Single substitutions in a minibinder against a ferric uptake regulation protein

The starting design is a helical minibinder of 92 residues that sits against the ferric uptake regulation protein from Dadabacteria bacterium, using its third, fourth and fifth helices. The structures and binding effects described here are model predictions, and experiments might show something different.

Target sequence, possibly one domain of the protein: MMKDFECTQELYAREVLREKGLKSTTQRLAVVHVLHTSGKSLSVGEIHDGVKEMLGAAGLATIYRTLEMFEDLGIVKRLHFPDGGHGYAFSQGEHVHHMVCVDCREVFDFPECPVESFDYASVERQGFRVKDHFIQLFGQCGKCAEAA

Starting binder sequence: GVEDLAKEAAEAVRGKKELTLEQVKRLLRAIAKDPRAVLRAFEKQGKYAKMLRKIFIGLLGLYDRTKNMSEKEADRQIRRFIKRMGKKIANN

Co-folded model of the target and the binder:
């Protein structure tokens, strides 16, 4: 059971935490495990339930703090749905952007950053300094599109 | 082996050079076999170990993204990774 924390996704999270001088606690790694094994966008409640199932107990406030920290570190991405809801998906790296199926909530990475070569000159002439960007696509995966 | 590949990666960092496509492919194959062995080999590279750990973190993400891709698609992703990593090495 606990050896499941040894996969490449959990090693990724351990090393990101270590680089920042943060501990890889059992609860933090359980959050990683719940997210990456689901392959879907999960609500905080779904994450909390999954961690509680694995560990026997989990504090909801601690889950919120863990997700906030992981978002700052790039270990998770917050996904915003057109209906105003949101969820979290496991994330592994810079310039990884997500496509989310609105029917089954499955999360896919898309391979290219469409704004990597974007010319920010007009934005900068307005005095705005770009620090980051966020791109997220919503639609239907191939399975859901075929079923429609 | 993996020790030789770690030395090649360290030499690229020392010279502020990009890893080659073939070097990254060999690193990904080594990660598929035993990712902790790669990490240990990288950590043995003295003053380059800190940058190599950052490269290792990126390689883990790259491995998980590319392991189910066609070779053509994976090569495209690897080349993008090489460029982004090369900027980090040059700015070290």
């Amino acid at each position: 059971m606990m050896k499941d924390f040894e996969c490449t996704q959990e090693l990724y999270a351990r090393e990101v935490l270590r680089e920042k001088g943060l501990k890889s606690t059992t609860q933090r790694l359980a959050v990683v495990h719940v997210l990456h094994t689901s392959g879907k966008s999960l609500s905080v409640g779904e994450i909390h339930d999954g961690v509680k199932e694995m560990l026997g107990a989990a504090g909801l406030a601690t889950i919120y703090r863990t997700l906030e920290m992981f978002e700052d570190l790039g270990i998770v991405k917050r996904l915003h749905f057109p209906d105003g809801g949101h969820g979290y998906a496991f994330s592994q790296g810079e310039h990884v952007h997500h496509m989310v199926c609105v029917d089954c909530r499955e999360v896919f990475d898309f391979p290219e950053c469409p704004v990597e070569s974007f010319d920010y000159a007009s934005v900068e002439r307005q005095g705005f300094r770009v620090k980051d960007h966020f791109i997220q696509l919503f639609g239907q995966c191939g399975k859901c599109a075929e079923a429609a | 082996g993996v020790e030789d590949l770690a030395k090649e990666a360290a030499e690229a960092v020392r010279g502020k050079k990009e890893l080659t496509l073939e070097q990254v492919k060999r690193l990904l194959r080594a990660i598929a076999k035993d990712p902790r062995a790669v990490l240990r080999a990288f950590e043995k590279q003295g003053k380059y170990a800190k940058m190599l750990r950052k490269i290792f973190i990126g390689l883990l993400g790259l491995y998980d993204r590319t392991k189910n891709m066609s070779e053509k698609e994976a090569d495209r992703q690897i080349r993008r990774f090489i460029k982004r990593m090369g900027k980090k090495i040059a700015n070290n």

Binder helices 3 and 4 lie along a target helix, where the binder's P35, L39, F56, I57, L60 and Y63 cover target T8, L11, Y12, E15 and V16. Polar and charged contacts border this patch. Binder helix 5 reaches a separate acidic region and forms salt bridges with target E94, E112 and E116.

Candidate 1 carries R36D in helix 3. The original arginine forms a salt bridge with target E6, rests against target L11 and lies near the like charge of target R14. With R36D, predicted binding goes down. The model finds no reliable placement for this variant. A plausible reason is that aspartate replaces the attraction to E6 with repulsion and is too short to cover L11.

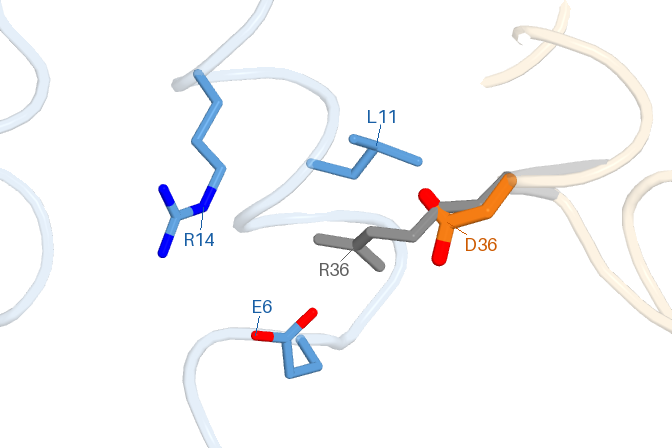
R36D laid onto the earlier design's pose, with the old side chain in gray, the new one in orange and target E6, L11 and R14 in blue. The close-ups each come from a single predicted structure, whose polar contacts are dashed; a bond that most other predictions lack is treated as absent in the text.

Candidate 2 carries P35E, replacing a helix 3 proline that lies against target L11. In silico, this should lower affinity for the target. The binder adopts a different pose, in which E35 contacts the target's L60 and Y64 and hydrogen bonds to that tyrosine. A charged side chain probably suits the nonpolar surface of L11 less well than the compact proline ring does.

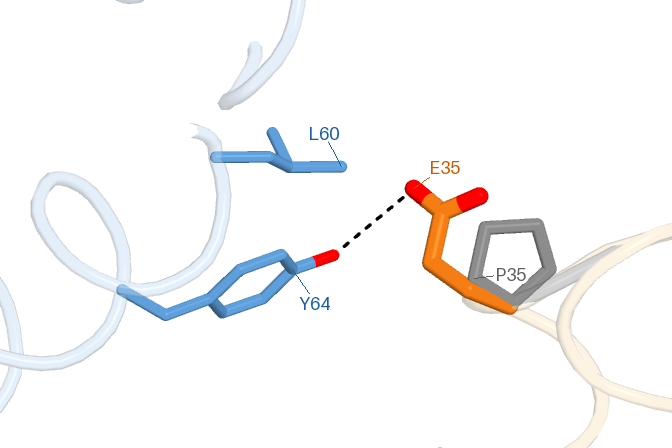
P35E with target L60 and Y64, showing the old binder laid onto the new pose.

Candidate 3 carries K88R in helix 5, where the lysine pairs with target E94. Relative to the best design so far, still the starting one, predicted binding is essentially unchanged, and the substitution is not kept. Arginine makes the same salt bridge, so either positive side chain appears to serve. Elsewhere, binder R80 loses its bridge to target E112 at no evident cost.

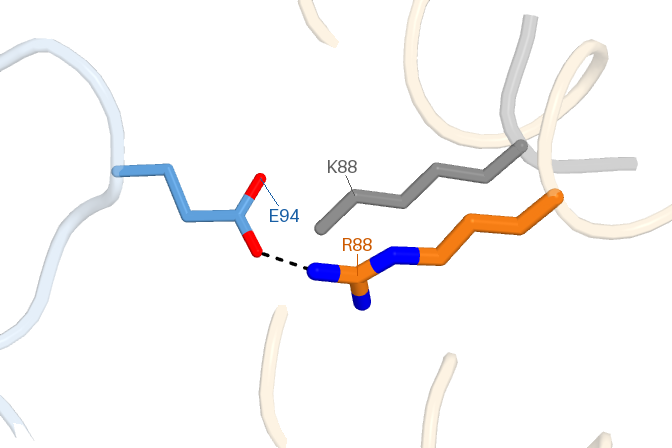
K88R beside target E94.

Candidate 4 carries R36N, putting a short neutral amide in place of the arginine that contacts target E6 and L11. The model suggests that this leaves affinity far lower than before. No dependable pose emerges, so the explanation rests on chemistry: asparagine has neither the charge to pair with E6 nor a long chain to lay across L11.

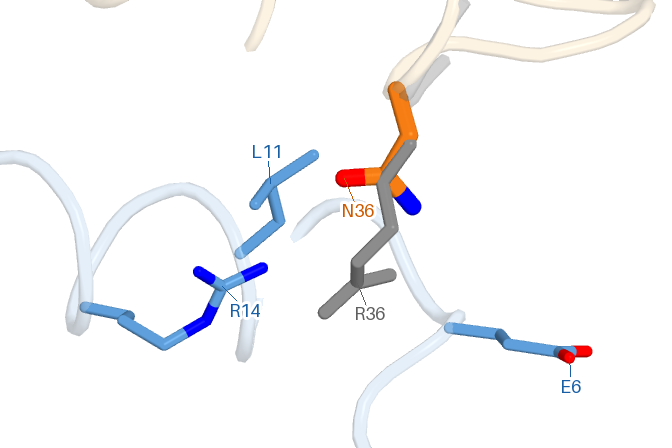
R36N with target E6, L11 and R14.

Candidate 5 carries K67E, reversing the charge of a helix 4 residue that only grazes target Q9. If it is introduced, binding is expected to be severely impaired. The binder can no longer be placed with confidence, which so slight a contact does not explain. Added negative charge may be unfavorable near a target surface rich in glutamate.

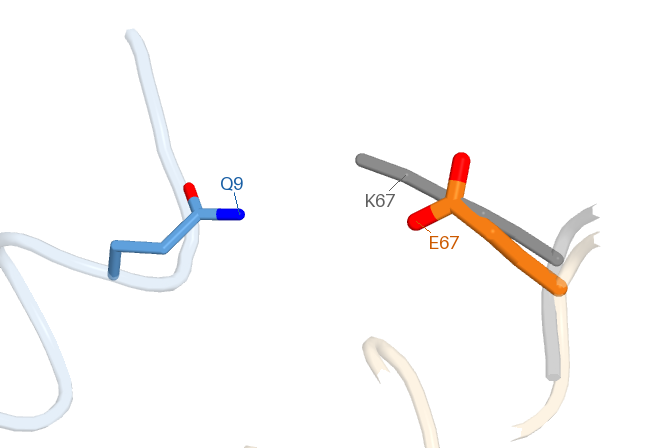
K67E beside target Q9.

Candidate 6 carries R36Q, exchanging the arginine beside target E6, L11 and R14 for a longer amide than asparagine. The effect on predicted binding is a steep drop. The pose is again uncertain. In this design, the extra length apparently cannot make up for the missing salt bridge.

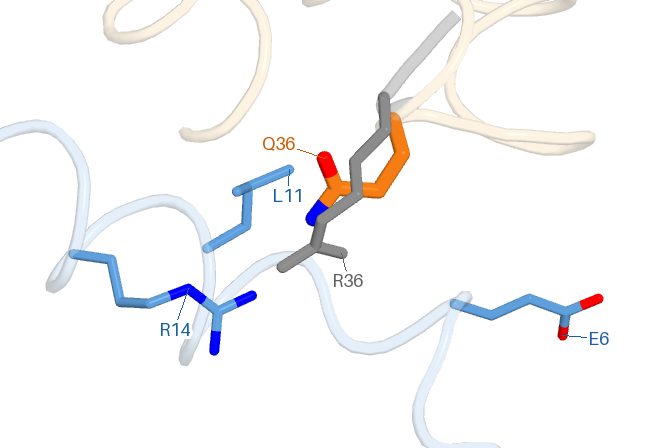
R36Q with target E6, L11 and R14.

Candidate 7 carries R36F, placing an aromatic ring where the arginine spans target E6 and L11. By computation, this should lower affinity greatly. The model settles on no clear arrangement of the complex. Phenylalanine could in principle cover a leucine, so the result suggests that nonpolar contact alone does not replace the charge pair here.

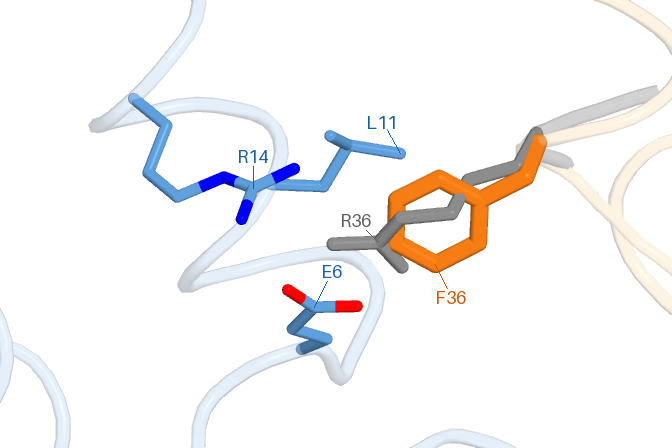
R36F with target E6, L11 and R14.

Candidate 8 carries R80V in helix 5. This arginine lies against target E112 and forms salt bridges with both E112 and E116. Compared with the best design so far, modelled binding stays about level, and the starting design is retained. Valine makes no lasting contact with the target. The lost bridges therefore seem to contribute little, as is common when water competes for charged groups at a surface.

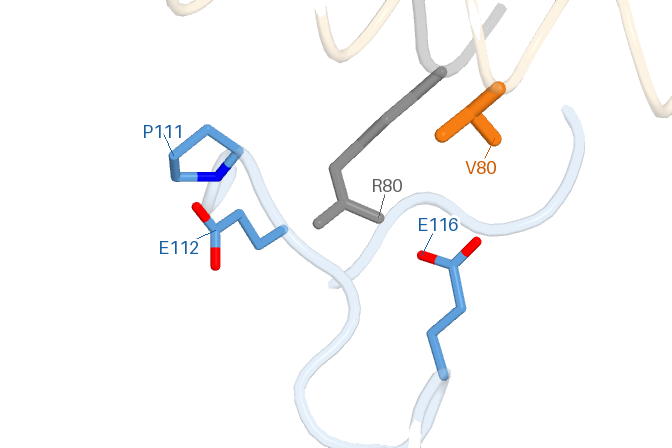
R80V with target P111, E112 and E116.

Candidate 9 carries I57Y in helix 4, where the isoleucine fits among target Y12, E15 and V16. According to the model, affinity ends up much lower than before. No trustworthy pose is found. The likely cause is crowding, since a long, rigid tyrosine in a space suited to isoleucine could hold the two helices apart.

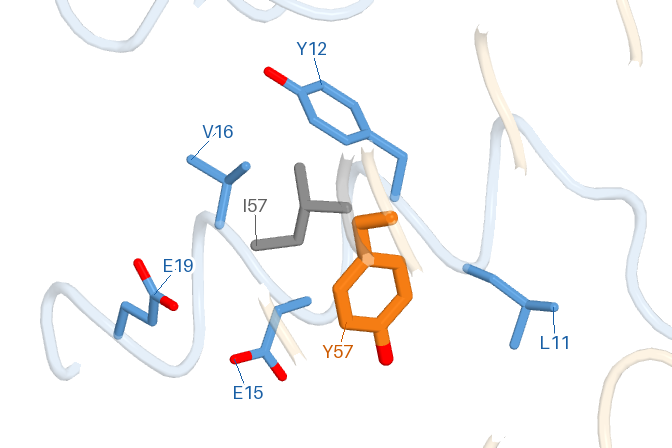
I57Y with target L11, Y12, E15, V16 and E19.

Candidate 10 carries G61A, one turn further along helix 4, where glycine makes only marginal contact with target Y12 and Q92. With this substitution, the predicted result is an improvement in binding. The new methyl group packs against both target residues and probably fills a small gap. Alanine also favors a helix more than glycine does, which may steady this segment. G61A is carried forward in the new best design so far.

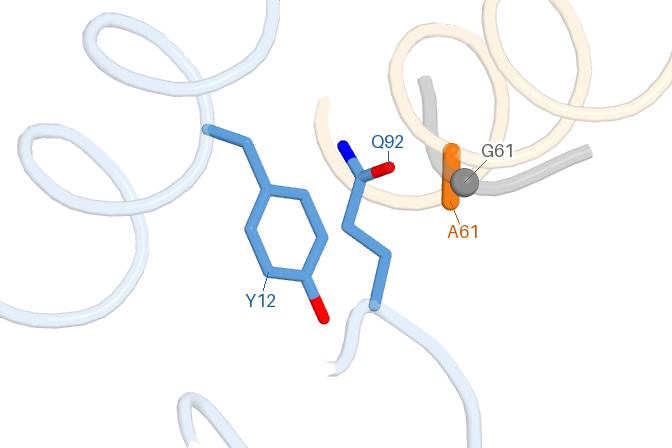
G61A with target Y12 and Q92.

Candidate 11 adds R36N to the G61A design, in which the arginine still pairs with target E6 and contacts L11 near R14. Predicted binding falls sharply. This time a pose is available, and it shows asparagine with no bridge to E6 and only a faint contact with L11. Those losses probably account for the fall, and a new contact between binder I57 and target E19 does not offset them.

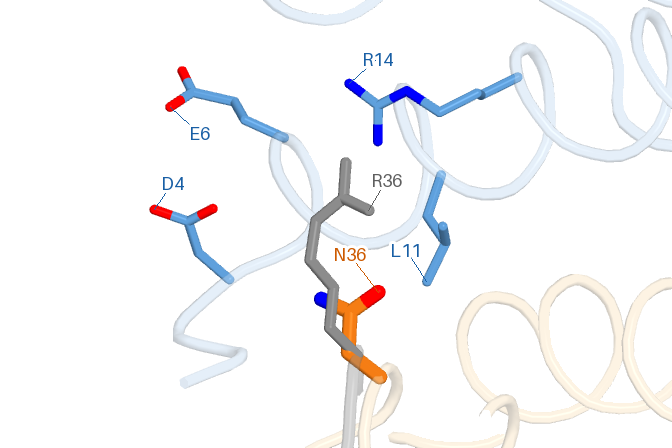
R36N with target D4, E6, L11 and R14.

Candidate 12 adds I55V, shortening a helix 4 residue that has no persistent contact with the target. In silico, this should leave affinity much as it is. Valine does not engage the target either, and the binder seems to tolerate the loss of one carbon there. The design keeps I55.

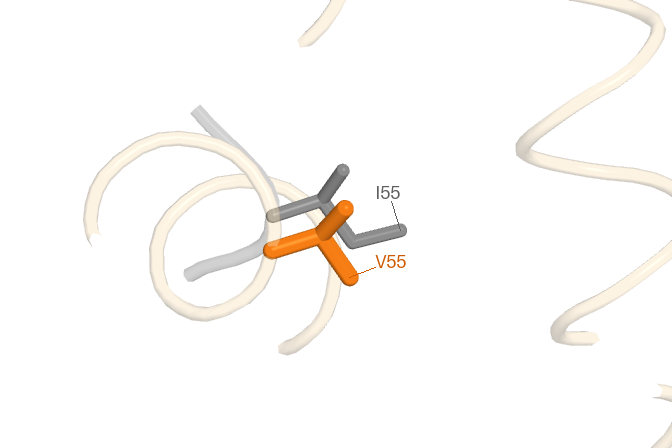
I55V, with no target residue close enough to be drawn.

Candidate 13 adds R36Y, replacing the arginine at target E6 and L11 with a ring that bears a hydroxyl. Against the best design so far, computed binding deteriorates markedly. Tyrosine does contact both residues and hydrogen bonds to E6, while binder R80 stops packing against target E112. A neutral hydrogen bond appears to be a poor substitute for the salt bridge in this design, even when the same target residues are reached.

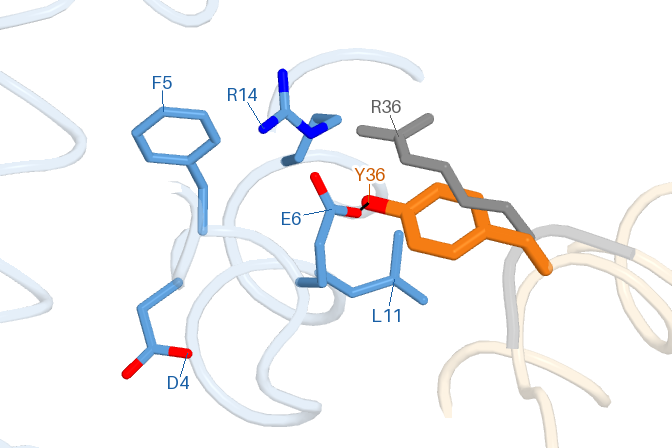
R36Y with target D4, F5, E6, L11 and R14.

Candidate 14 adds E43Y in helix 3. The glutamate forms a salt bridge with target R18 but also sits near the negative charge of target E15. The model indicates lower affinity than before. Tyrosine scarcely reaches R18, suggesting that the lost attraction outweighs any relief from repulsion by E15.

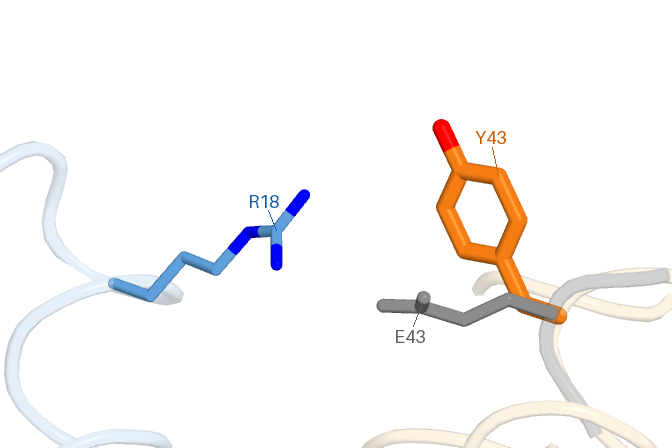
E43Y beside target R18.

Candidate 15 adds R36K, swapping one positive side chain for another where the arginine bridges to target E6 and leans on L11. If it is introduced, no appreciable change in binding is expected. Lysine keeps the E6 bridge and remains near target R14, but gives up the L11 contact. This points to charge as the main contribution of position 36 in this design. G61A alone remains the best design so far.

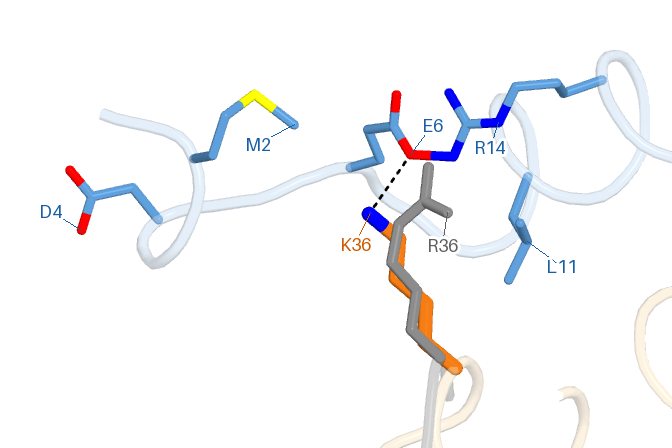
R36K with target M2, D4, E6, L11 and R14.

Candidate 16 adds D64N in helix 4. The aspartate hydrogen bonds to target T8 and Q92 and lies against Q9 and Q92. With D64N, predicted binding goes up. Asparagine retains these contacts, packs against T8 and gains a hydrogen bond to the T8 backbone. The likely reason is that its amide can donate a hydrogen bond, which a charged aspartate cannot, while keeping nearly the same shape. Elsewhere, binder E43 is no longer close to the like charge of target E15. G61A+D64N becomes the best design so far.

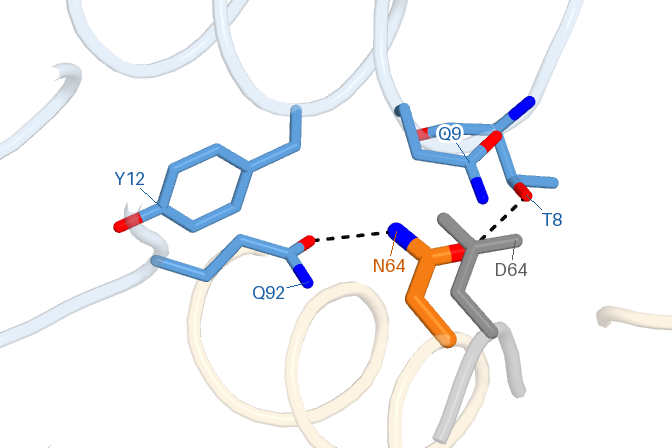
D64N with target T8, Q9, Y12 and Q92.

Candidate 17 adds R36Q to G61A+D64N. Here the arginine contacts target L11 and lies near R14, without a salt bridge to E6. The model suggests that affinity stays about where it was, and the substitution is not kept. Glutamine only brushes L11, while binder R65 gains a salt bridge with target E94. The same substitution is very costly in the starting design, so its effect depends on context. There is now no E6 bridge to lose, and the added contacts on helix 4 may help hold the pose.

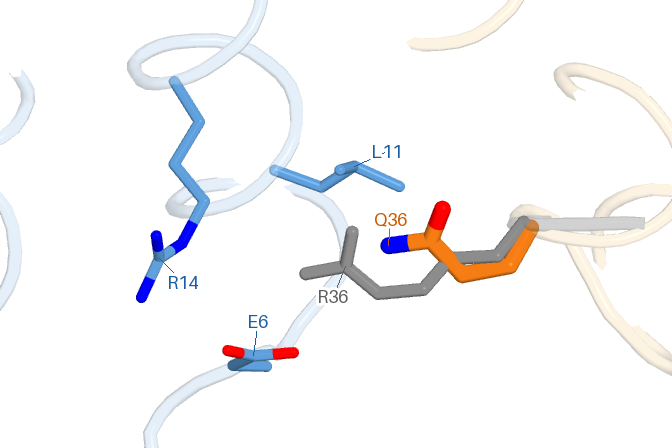
R36Q with target E6, L11 and R14.

The best design overall is G61A+D64N. It is predicted to bind far better than the starting design, and its interface is modelled with confidence.

Final binder sequence: GVEDLAKEAAEAVRGKKELTLEQVKRLLRAIAKDPRAVLRAFEKQGKYAKMLRKIFIGLLALYNRTKNMSEKEADRQIRRFIKRMGKKIANN

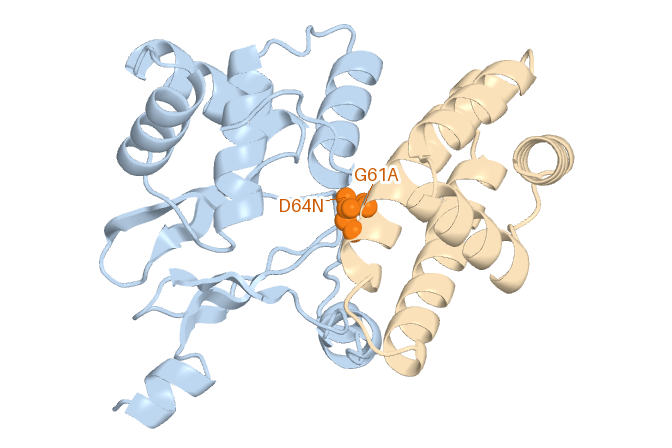
The whole final complex, with the target in pale blue, the binder in pale orange and the substituted side chains A61 and N64 as orange spheres.

For this target, the predictions favor a close, largely nonpolar fit along the target helix from T8 to V16, supplied by binder P35, L39, F56, I57, L60 and Y63. Of these, only P35 and I57 are tested, and the results argue against an acid at 35 and a large aromatic at 57. Both gains come from small adjustments where helix 4 meets target T8, Y12 and Q92: a methyl group at binder position 61 and a neutral amide able to donate a hydrogen bond at 64.

Around that patch, the predictions favor an acid at binder position 43 to pair with target R18, and lysine over glutamate at 67. Arginine or lysine is the safest choice at binder position 36, near target E6. Acidic, amide and aromatic replacements there all weaken predicted binding, except for glutamine once both A61 and N64 are present. Binder positions 55, 80 and 88 accept the substitutions tried without benefit, so the interface appears to depend more on the target-facing sides of helices 3 and 4 than on the salt bridges of R80.